The target is a DUF1801 domain-containing protein from Actinomycetota.

Target sequence: MNQHLPPDVQTYLDGIAAAHRPMWDRVEGLVRVLHPDAELRITYGMPTFVVGEHRLAVGVWKHGLSLYGLDESNDAGFIARHPELSTGRGTVKLPTKRAVDFSDEELAATLKAVLSA

Starting antibody Fv, numbered sequentially along each chain: VH: DVQLQESGPSLVKPSQTLSLTCSVTGDSIEGQFLSWIRKFPGNRLEYMGYVLLNGNTYYNPSLKSRISITRDTSKNQYYLDLNSVTTEDTATYYCANPFYFYWGQGTLVTVSA VL: DIVLTQSPATLSVTPGNSVSLSCRASQSVRSELHWYQQKSHESPRLLIKYASTRESGIPSRFSGSGSGTDFTLSINSVETEDFGMYFCQQDDKFPLTFGGGTKLEIK

Computed backbone of the complex, before any changes:
Amino acid sequence: MNQHLPPDVQTYLDGIAAAHRPMWDRVEGLVRVLHPDAELRITYGMPTFVVGEHRLAVGVWKHGLSLYGLDESNDAGFIARHPELSTGRGTVKLPTKRAVDFSDEELAATLKAVLSA
Amino acid sequence: DVQLQESGPSLVKPSQTLSLTCSVTGDSIEGQFLSWIRKFPGNRLEYMGYVLLNGNTYYNPSLKSRISITRDTSKNQYYLDLNSVTTEDTATYYCANPFYFYWGQGTLVTVSA
Amino acid sequence: DIVLTQSPATLSVTPGNSVSLSCRASQSVRSELHWYQQKSHESPRLLIKYASTRESGIPSRFSGSGSGTDFTLSINSVETEDFGMYFCQQDDKFPLTFGGGTKLEIK
Repeated sequence: MNQHLPPDVQTYLDGIAAAHRPMWDRVEGLVRVLHPDAELRITYGMPTFVVGEHRLAVGVWKHGLSLYGLDESNDAGFIARHPELSTGRGTVKLPTKRAVDFSDEELAATLKAVLSA
Repeated sequence: DVQLQESGPSLVKPSQTLSLTCSVTGDSIEGQFLSWIRKFPGNRLEYMGYVLLNGNTYYNPSLKSRISITRDTSKNQYYLDLNSVTTEDTATYYCANPFYFYWGQGTLVTVSA
Repeated sequence: DIVLTQSPATLSVTPGNSVSLSCRASQSVRSELHWYQQKSHESPRLLIKYASTRESGIPSRFSGSGSGTDFTLSINSVETEDFGMYFCQQDDKFPLTFGGGTKLEIK
């Protein structure tokens, strides 16, 4: 992948704690398979994927990632299967210690739903 | 459902610090972020700043020397402090989530002698 | 700072007629432009996000268009409940800014 990242995105990614970087790379990789040309920018201090009018913000916090932009009507059932990971209003936490609890297939289905029209 | 509720004094004297609380129910604020916005009597809205999920803050440059936004995850609350207020700081103050576009009810703060 | 200029400042309309509200940005905000309605003593209510995406629960008589610097909120067949203030807001560039508002009032 030769896509040049904006400097502010690259600075954010360089600061991701080593413990959480593999989960970030996993999410980014899945989005790139689904949308190879998705724009990645910083919004509200977080990396944000933009596809058309859809936005998925992915921030790093103390225990892993948080995804912003999901809701139960458009998440391929992710919140229903993992209600303890939902923090309300379409925010889903992906703790690093829980990374083995969901497959790449499950994550990809959710990411596809959030970023599709 | 997530609800945001502002609270604090309705009257503050000039030169004092205005201090407000945003209480969040229906969700934990750990791993979340929030903004403060105010509406002046002439219907002008101003974005004051926000605190991000990692605790970092971003302030409107017009307020940077006077504003502080903090949080306490154990109380599930966000706080706004605005120092050295004048009558021009009279406004309705809102806490809001800027990504999901939802707002608290707002609280009117009057700054007068 | 990106300045959002809304026009007209006040718009008087008879219910049943259609109106358009303008928001012009001092520089491109891409599609990161949102429209709010605010009635007296209420919090702002999101109508349109990302220039043209109507928020869930918002009547279909509201629509948004535009990109870059010029944006329009359209209200087809205005109803009495629609009177109040309308604000545009951008979140493309920090600091986030609002337009000065358009007051929609009964003629």

All the structures described here, and every gain, loss or tie in binding, are computed rather than measured.

Step 1 tags the binder with VH F33→I, L53→I and N54→L, and it is now predicted to bind the target more readily. In CDR-H1, VH I33 keeps the target's Y44 but gives up M46 and Y68. In CDR-H2, VH I53 retains M46, G59 and Y68 while releasing V60 and W61, and VH L54 takes over against W61. The smaller, branched side chains may fit this hydrophobic patch more comfortably, though no single mutation can be credited. This design becomes the template.

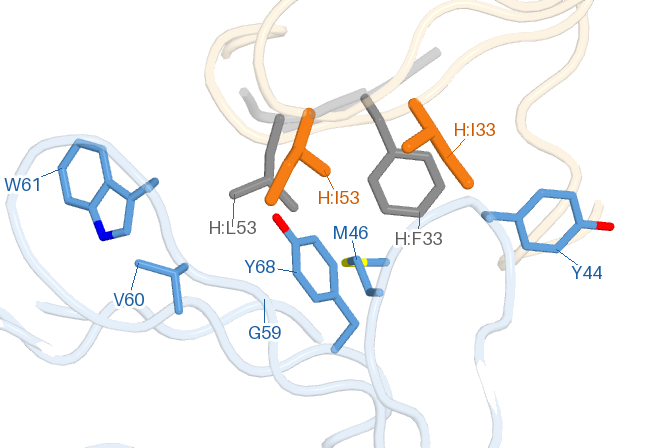
VH L53→I and F33→I near target Y44, M46, W61 and Y68, with old side chains gray, new ones orange and target residues blue. Dashes in these pictures mark polar contacts in a single prediction; the text follows the consensus of the predictions, so the two can differ.

With VH G31→S and Y100→D in step 2, the predicted affinity rises. VH S31 keeps the glycine's backbone hydrogen bond to the target's Y68, adds packing on W61 and bonds to K93. In CDR-H3, VH D100 loses the ring's contact with Y68 but still hydrogen-bonds to T91 and the G69 backbone, suggesting that a short polar group is enough here. Both mutations join the template.

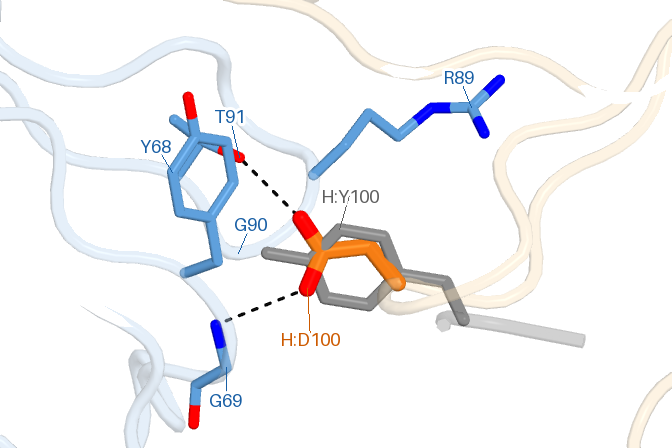
VH Y100→D beside target Y68, G69, R89, G90 and T91.

Given VH P98→L and VL S52→T in step 3, binding is expected to be greatly diminished. VH P98 rests against the target's Y44, which the leucine hardly reaches. VL T52 gains a hydrogen bond to the target's E53, evidently too little to compensate. Neither is kept.

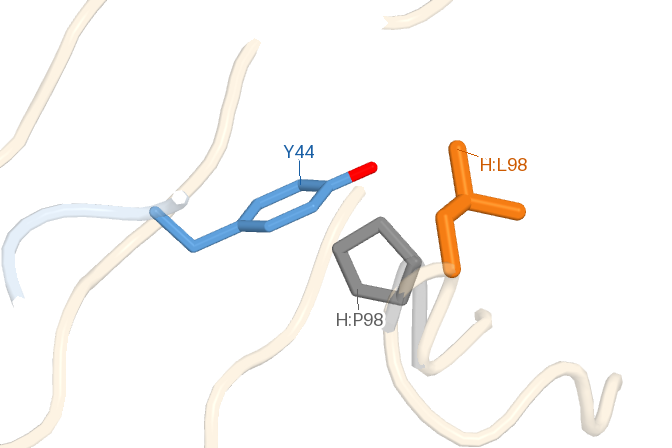
VH P98→L beside target Y44.

If the template is given VH D27→E, VH S31→N and VL Y50→R, as in step 4, it is predicted to bind far worse. The target's K93 loses both its salt bridge to VH D27 and its hydrogen bond to VH S31, while the replacements bond to T87 and S66. VL R50 also puts a positive charge beside the target's R55, where tyrosine lay. Either change could outweigh the new bonds, and the template stands.

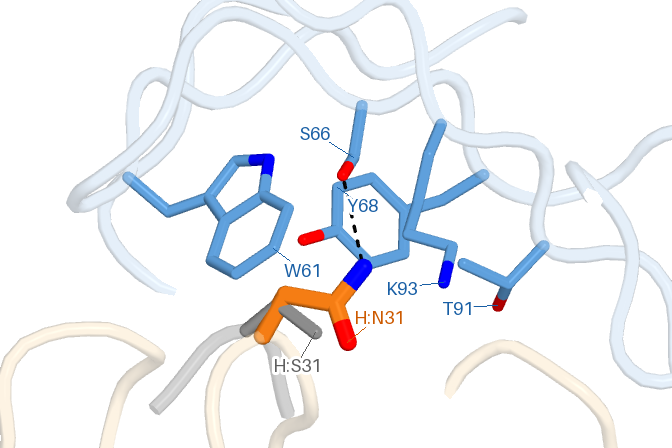
VH S31→N among target W61, S66, Y68, T91 and K93.

If VH P98→L is engineered in alone, as in step 5, the target is predicted to find the binder a much looser partner. Leucine again only grazes the target's Y44, VH Y50 loses Y44 as well, and VH F99 slips off T43 and T48. This mutation is thus sufficient for a large loss, probably because proline's rigid ring shapes CDR-H3 and positions its neighbor. The proline stays.

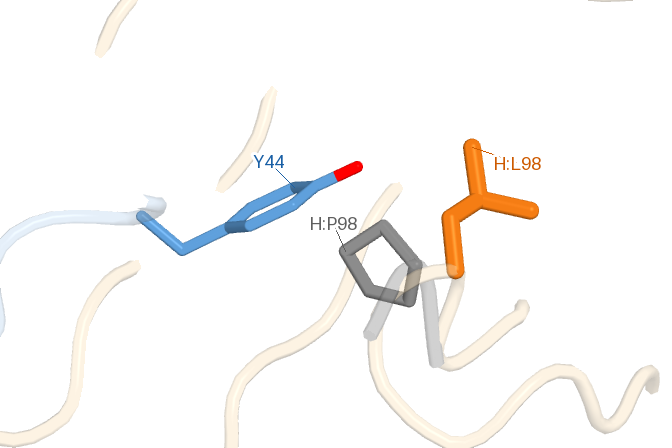
VH P98→L, made alone, next to target Y44.

In step 6, VH Q32→L, VH I53→F and VL E32→D may render the binder far less potent than the template, by prediction. VH F53 spreads from the target's M46 and Y68 onto G59, V60 and W61, VH L32 makes little contact, and VL D32 preserves the salt bridges to R41 and R55. VH D100, however, loses its bond to the G69 backbone. A bulkier ring may disturb the fit nearby, but the cause is not isolated. All three are dropped.

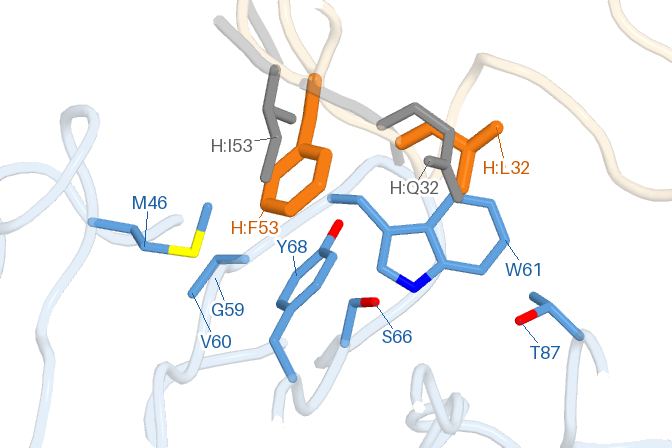
VH I53→F and Q32→L near target M46, W61, Y68 and T87.

Tagged with VH Y50→W and VL E32→D in step 7, the binder is modelled to bind less readily. Tryptophan lies against the target's Y44 as tyrosine did, and aspartate pairs with R41 and R55 as glutamate did. The contacts do not explain the loss, and the template is unchanged.

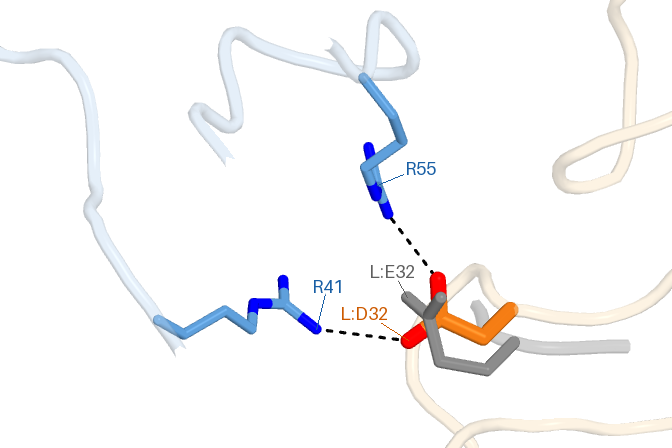
VL E32→D with target R41 and R55.

With VH D27→E, E30→Q and Y102→K in step 8, the computed affinity falls sharply. The salt bridges from VH D27 to the target's K93 and from VH E30 to K62 both vanish. VH K102 scarcely meets R89, on which the tyrosine packed. Removing an acid and adding a base plausibly suits this positively charged surface poorly, and none of the three is retained.

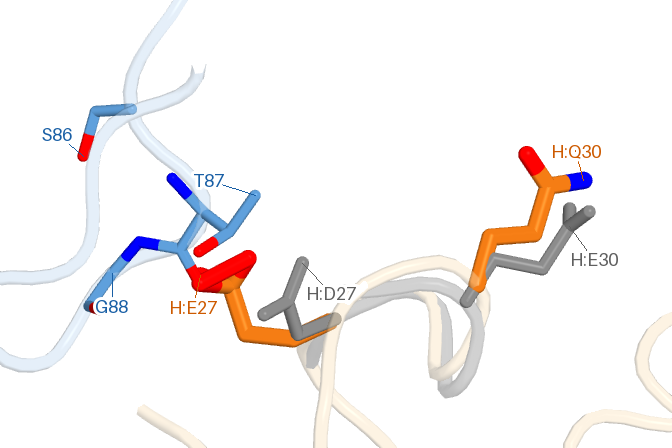
VH D27→E and E30→Q near target S86, T87 and G88, with the old binder laid onto the new pose.

Given VL D92→Y in step 9, the model expects much weaker binding. Neither side chain at this CDR-L3 position touches the target consistently, so direct contacts offer little explanation. The aspartate might support the loop or attract the target's basic residues from a distance. It remains in the template.

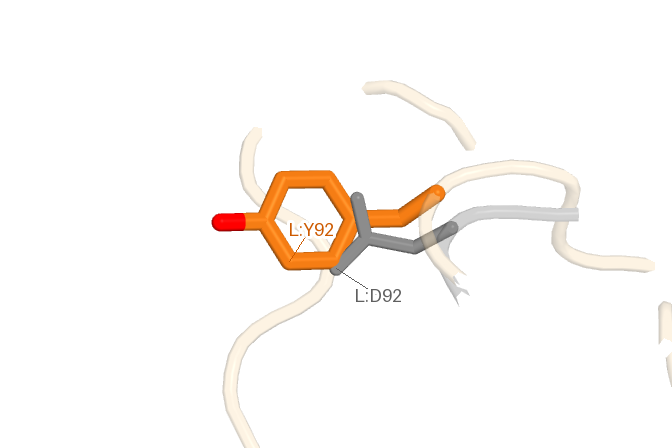
VL D92→Y, with no target residue close enough to be drawn.

If the template is given VH S31→Q, VL R30→A and VL L96→E, as in step 10, it is predicted to bind worse. VH Q31 packs more widely but loses the hydrogen bond to the target's K93. VL A30 removes a like charge near R41 and makes no lasting contact. VL E96 adds a hydrogen bond to Y44, though placing a charge where leucine sat may cost more than the bond returns. These mutations are discarded.

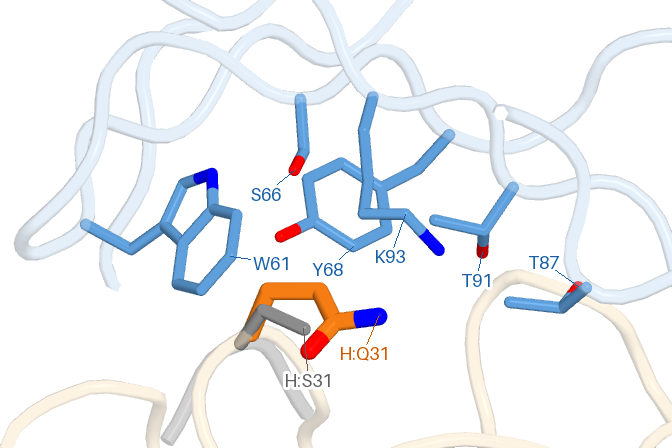
VH S31→Q among target W61, S66, Y68 and K93.

If VH E30→L, VH D100→W and VL L96→D are engineered in for step 11, the target is expected to find the binder a far looser partner. VH L30 abandons the target's W61 and the salt bridge to K62. VH W100 trades the bonds to G69 and T91 for contact with R89, and VL D96 again sets an acid against Y44. The lost polar pairings probably contribute, and the template stays as it is.

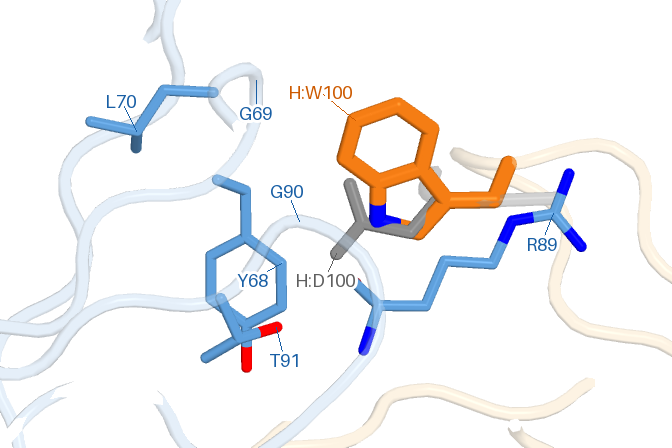
VH D100→W beside target G69, R89, G90 and T91.

In step 12, VH I53→V, VH Y102→F and VL E32→D may make the binder less potent, according to the prediction. Valine leaves the target's M46 and Y68 and touches only W61, perhaps being too short to fill the site. VH F102 still lies on R89, and VL D32 keeps both salt bridges. None is adopted. VL E32→D has now appeared in three losing designs, though never alone.

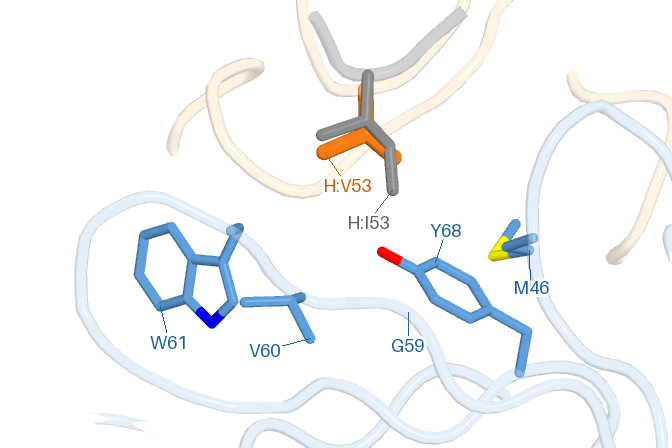
VH I53→V near target M46, W61 and Y68.

Tagged with VH Y102→L and VL S52→D in step 13, the binder is predicted to bind much less readily. Leucine still meets the target's R89 but has no aromatic face to offer the arginine. VL D52 brings a negative charge close to the target's E53, a likely source of repulsion. Both are set aside.

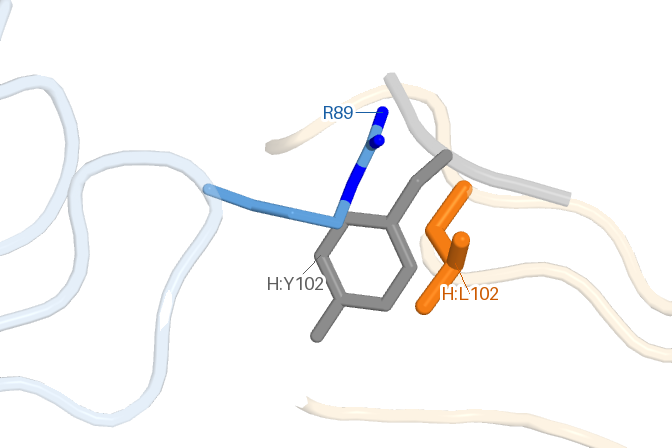
VH Y102→L beside target R89.

With VL T53→N in step 14, the predicted affinity rises. The threonine in CDR-L2 hardly reaches the target's E53, whereas asparagine packs against it and hydrogen-bonds to both its backbone and H54. VL Y50 also settles onto E53. A neutral amide can donate and accept hydrogen bonds without repelling the glutamate, which likely explains the gain. It enters the template.

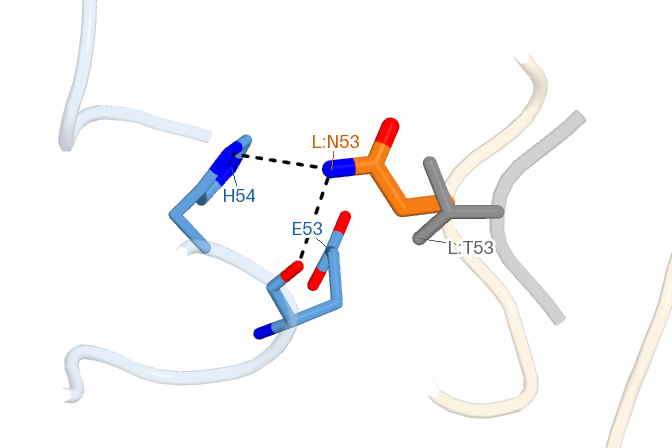
VL T53→N with target E53 and H54.

Given VH Y102→E in step 15, the modelled binding is diminished. Glutamate forms a salt bridge with the target's R89, but VH D1 loses G88 and R89, and VH V2 loses its backbone bond to R89. The tyrosine may help arrange the VH N-terminus against this loop, which a charge pair does not replace. The template keeps its tyrosine.

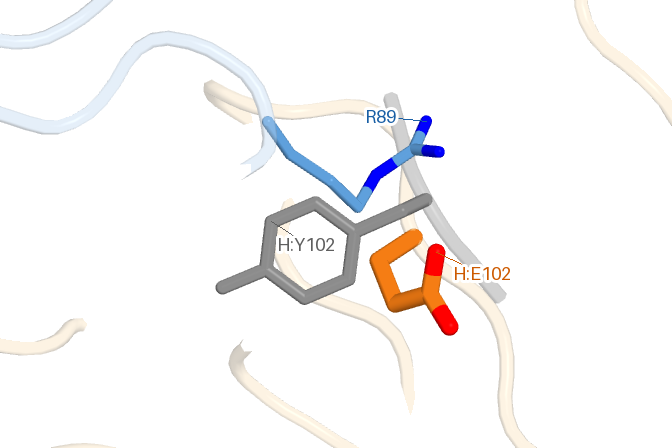
VH Y102→E beside target R89.

If the template is given VL S31→T, as in step 16, it is expected to bind about the same. Threonine hydrogen-bonds to the target's R55, which serine only brushes, but the bond brings no clear benefit, perhaps because VL E32 already engages that arginine. The mutation is not carried forward.

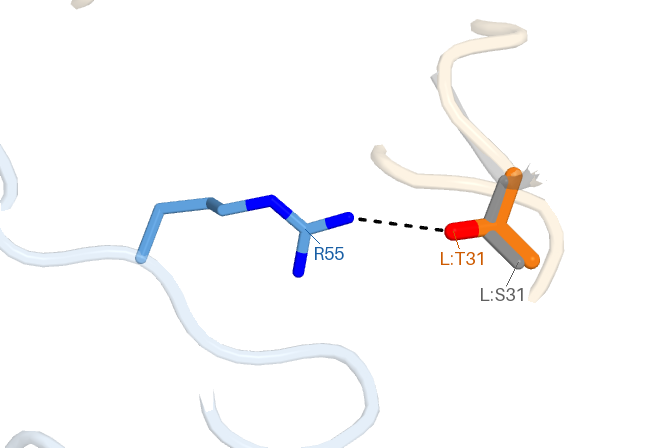
VL S31→T beside target R55.

The best design is the template from step 14, carrying VH G31→S, F33→I, L53→I, N54→L and Y100→D with VL T53→N. It is predicted to bind far better than the starting design, with a confidently modelled interface.

Final sequence: VH: DVQLQESGPSLVKPSQTLSLTCSVTGDSIESQILSWIRKFPGNRLEYMGYVLILGNTYYNPSLKSRISITRDTSKNQYYLDLNSVTTEDTATYYCANPFDFYWGQGTLVTVSA VL: DIVLTQSPATLSVTPGNSVSLSCRASQSVRSELHWYQQKSHESPRLLIKYASNRESGIPSRFSGSGSGTDFTLSINSVETEDFGMYFCQQDDKFPLTFGGGTKLEIK

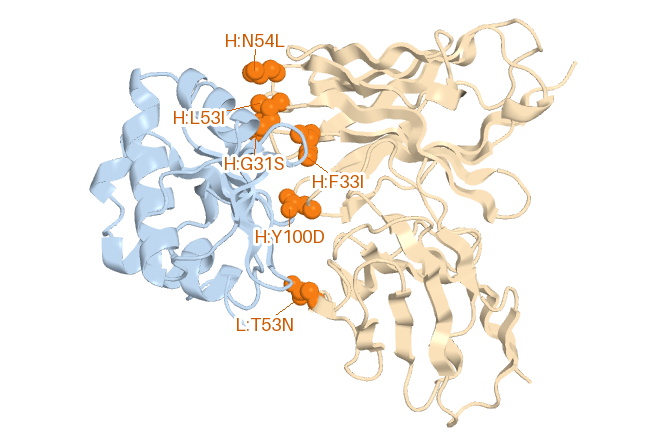
The final complex, with the target pale blue, the binder pale orange and side chains that differ from the start as orange spheres.

The predictions favor a binder that surrounds the target's Y44 with largely hydrophobic side chains: VH I33, Y50, L52, P98 and F99 and VL L96, with VL D91 supplying a hydrogen bond. Next to these, medium-sized VH I53 covers M46 and Y68. The target's basic residues are met by acids, with VH D27 at K93, VH E30 at K62 and VL E32 at R41 and R55, while R89 is better served by tyrosine at VH 102. Short polar side chains suit the remaining sites: VH S31 at K93, VH D100 at G69 and T91, and VL N53 at E53 and H54.

The clearest predicted penalties, each seen alone, come from VH P98→L, VL D92→Y and VH Y102→E. Evidence from combined mutations also argues against like charges facing the target's R55 or E53, acids at VL 96, bulkier residues at VH 31 or 100, and resizing VH I53 or VL E32. An extra hydrogen bond or salt bridge is favored mainly when the existing fit survives it.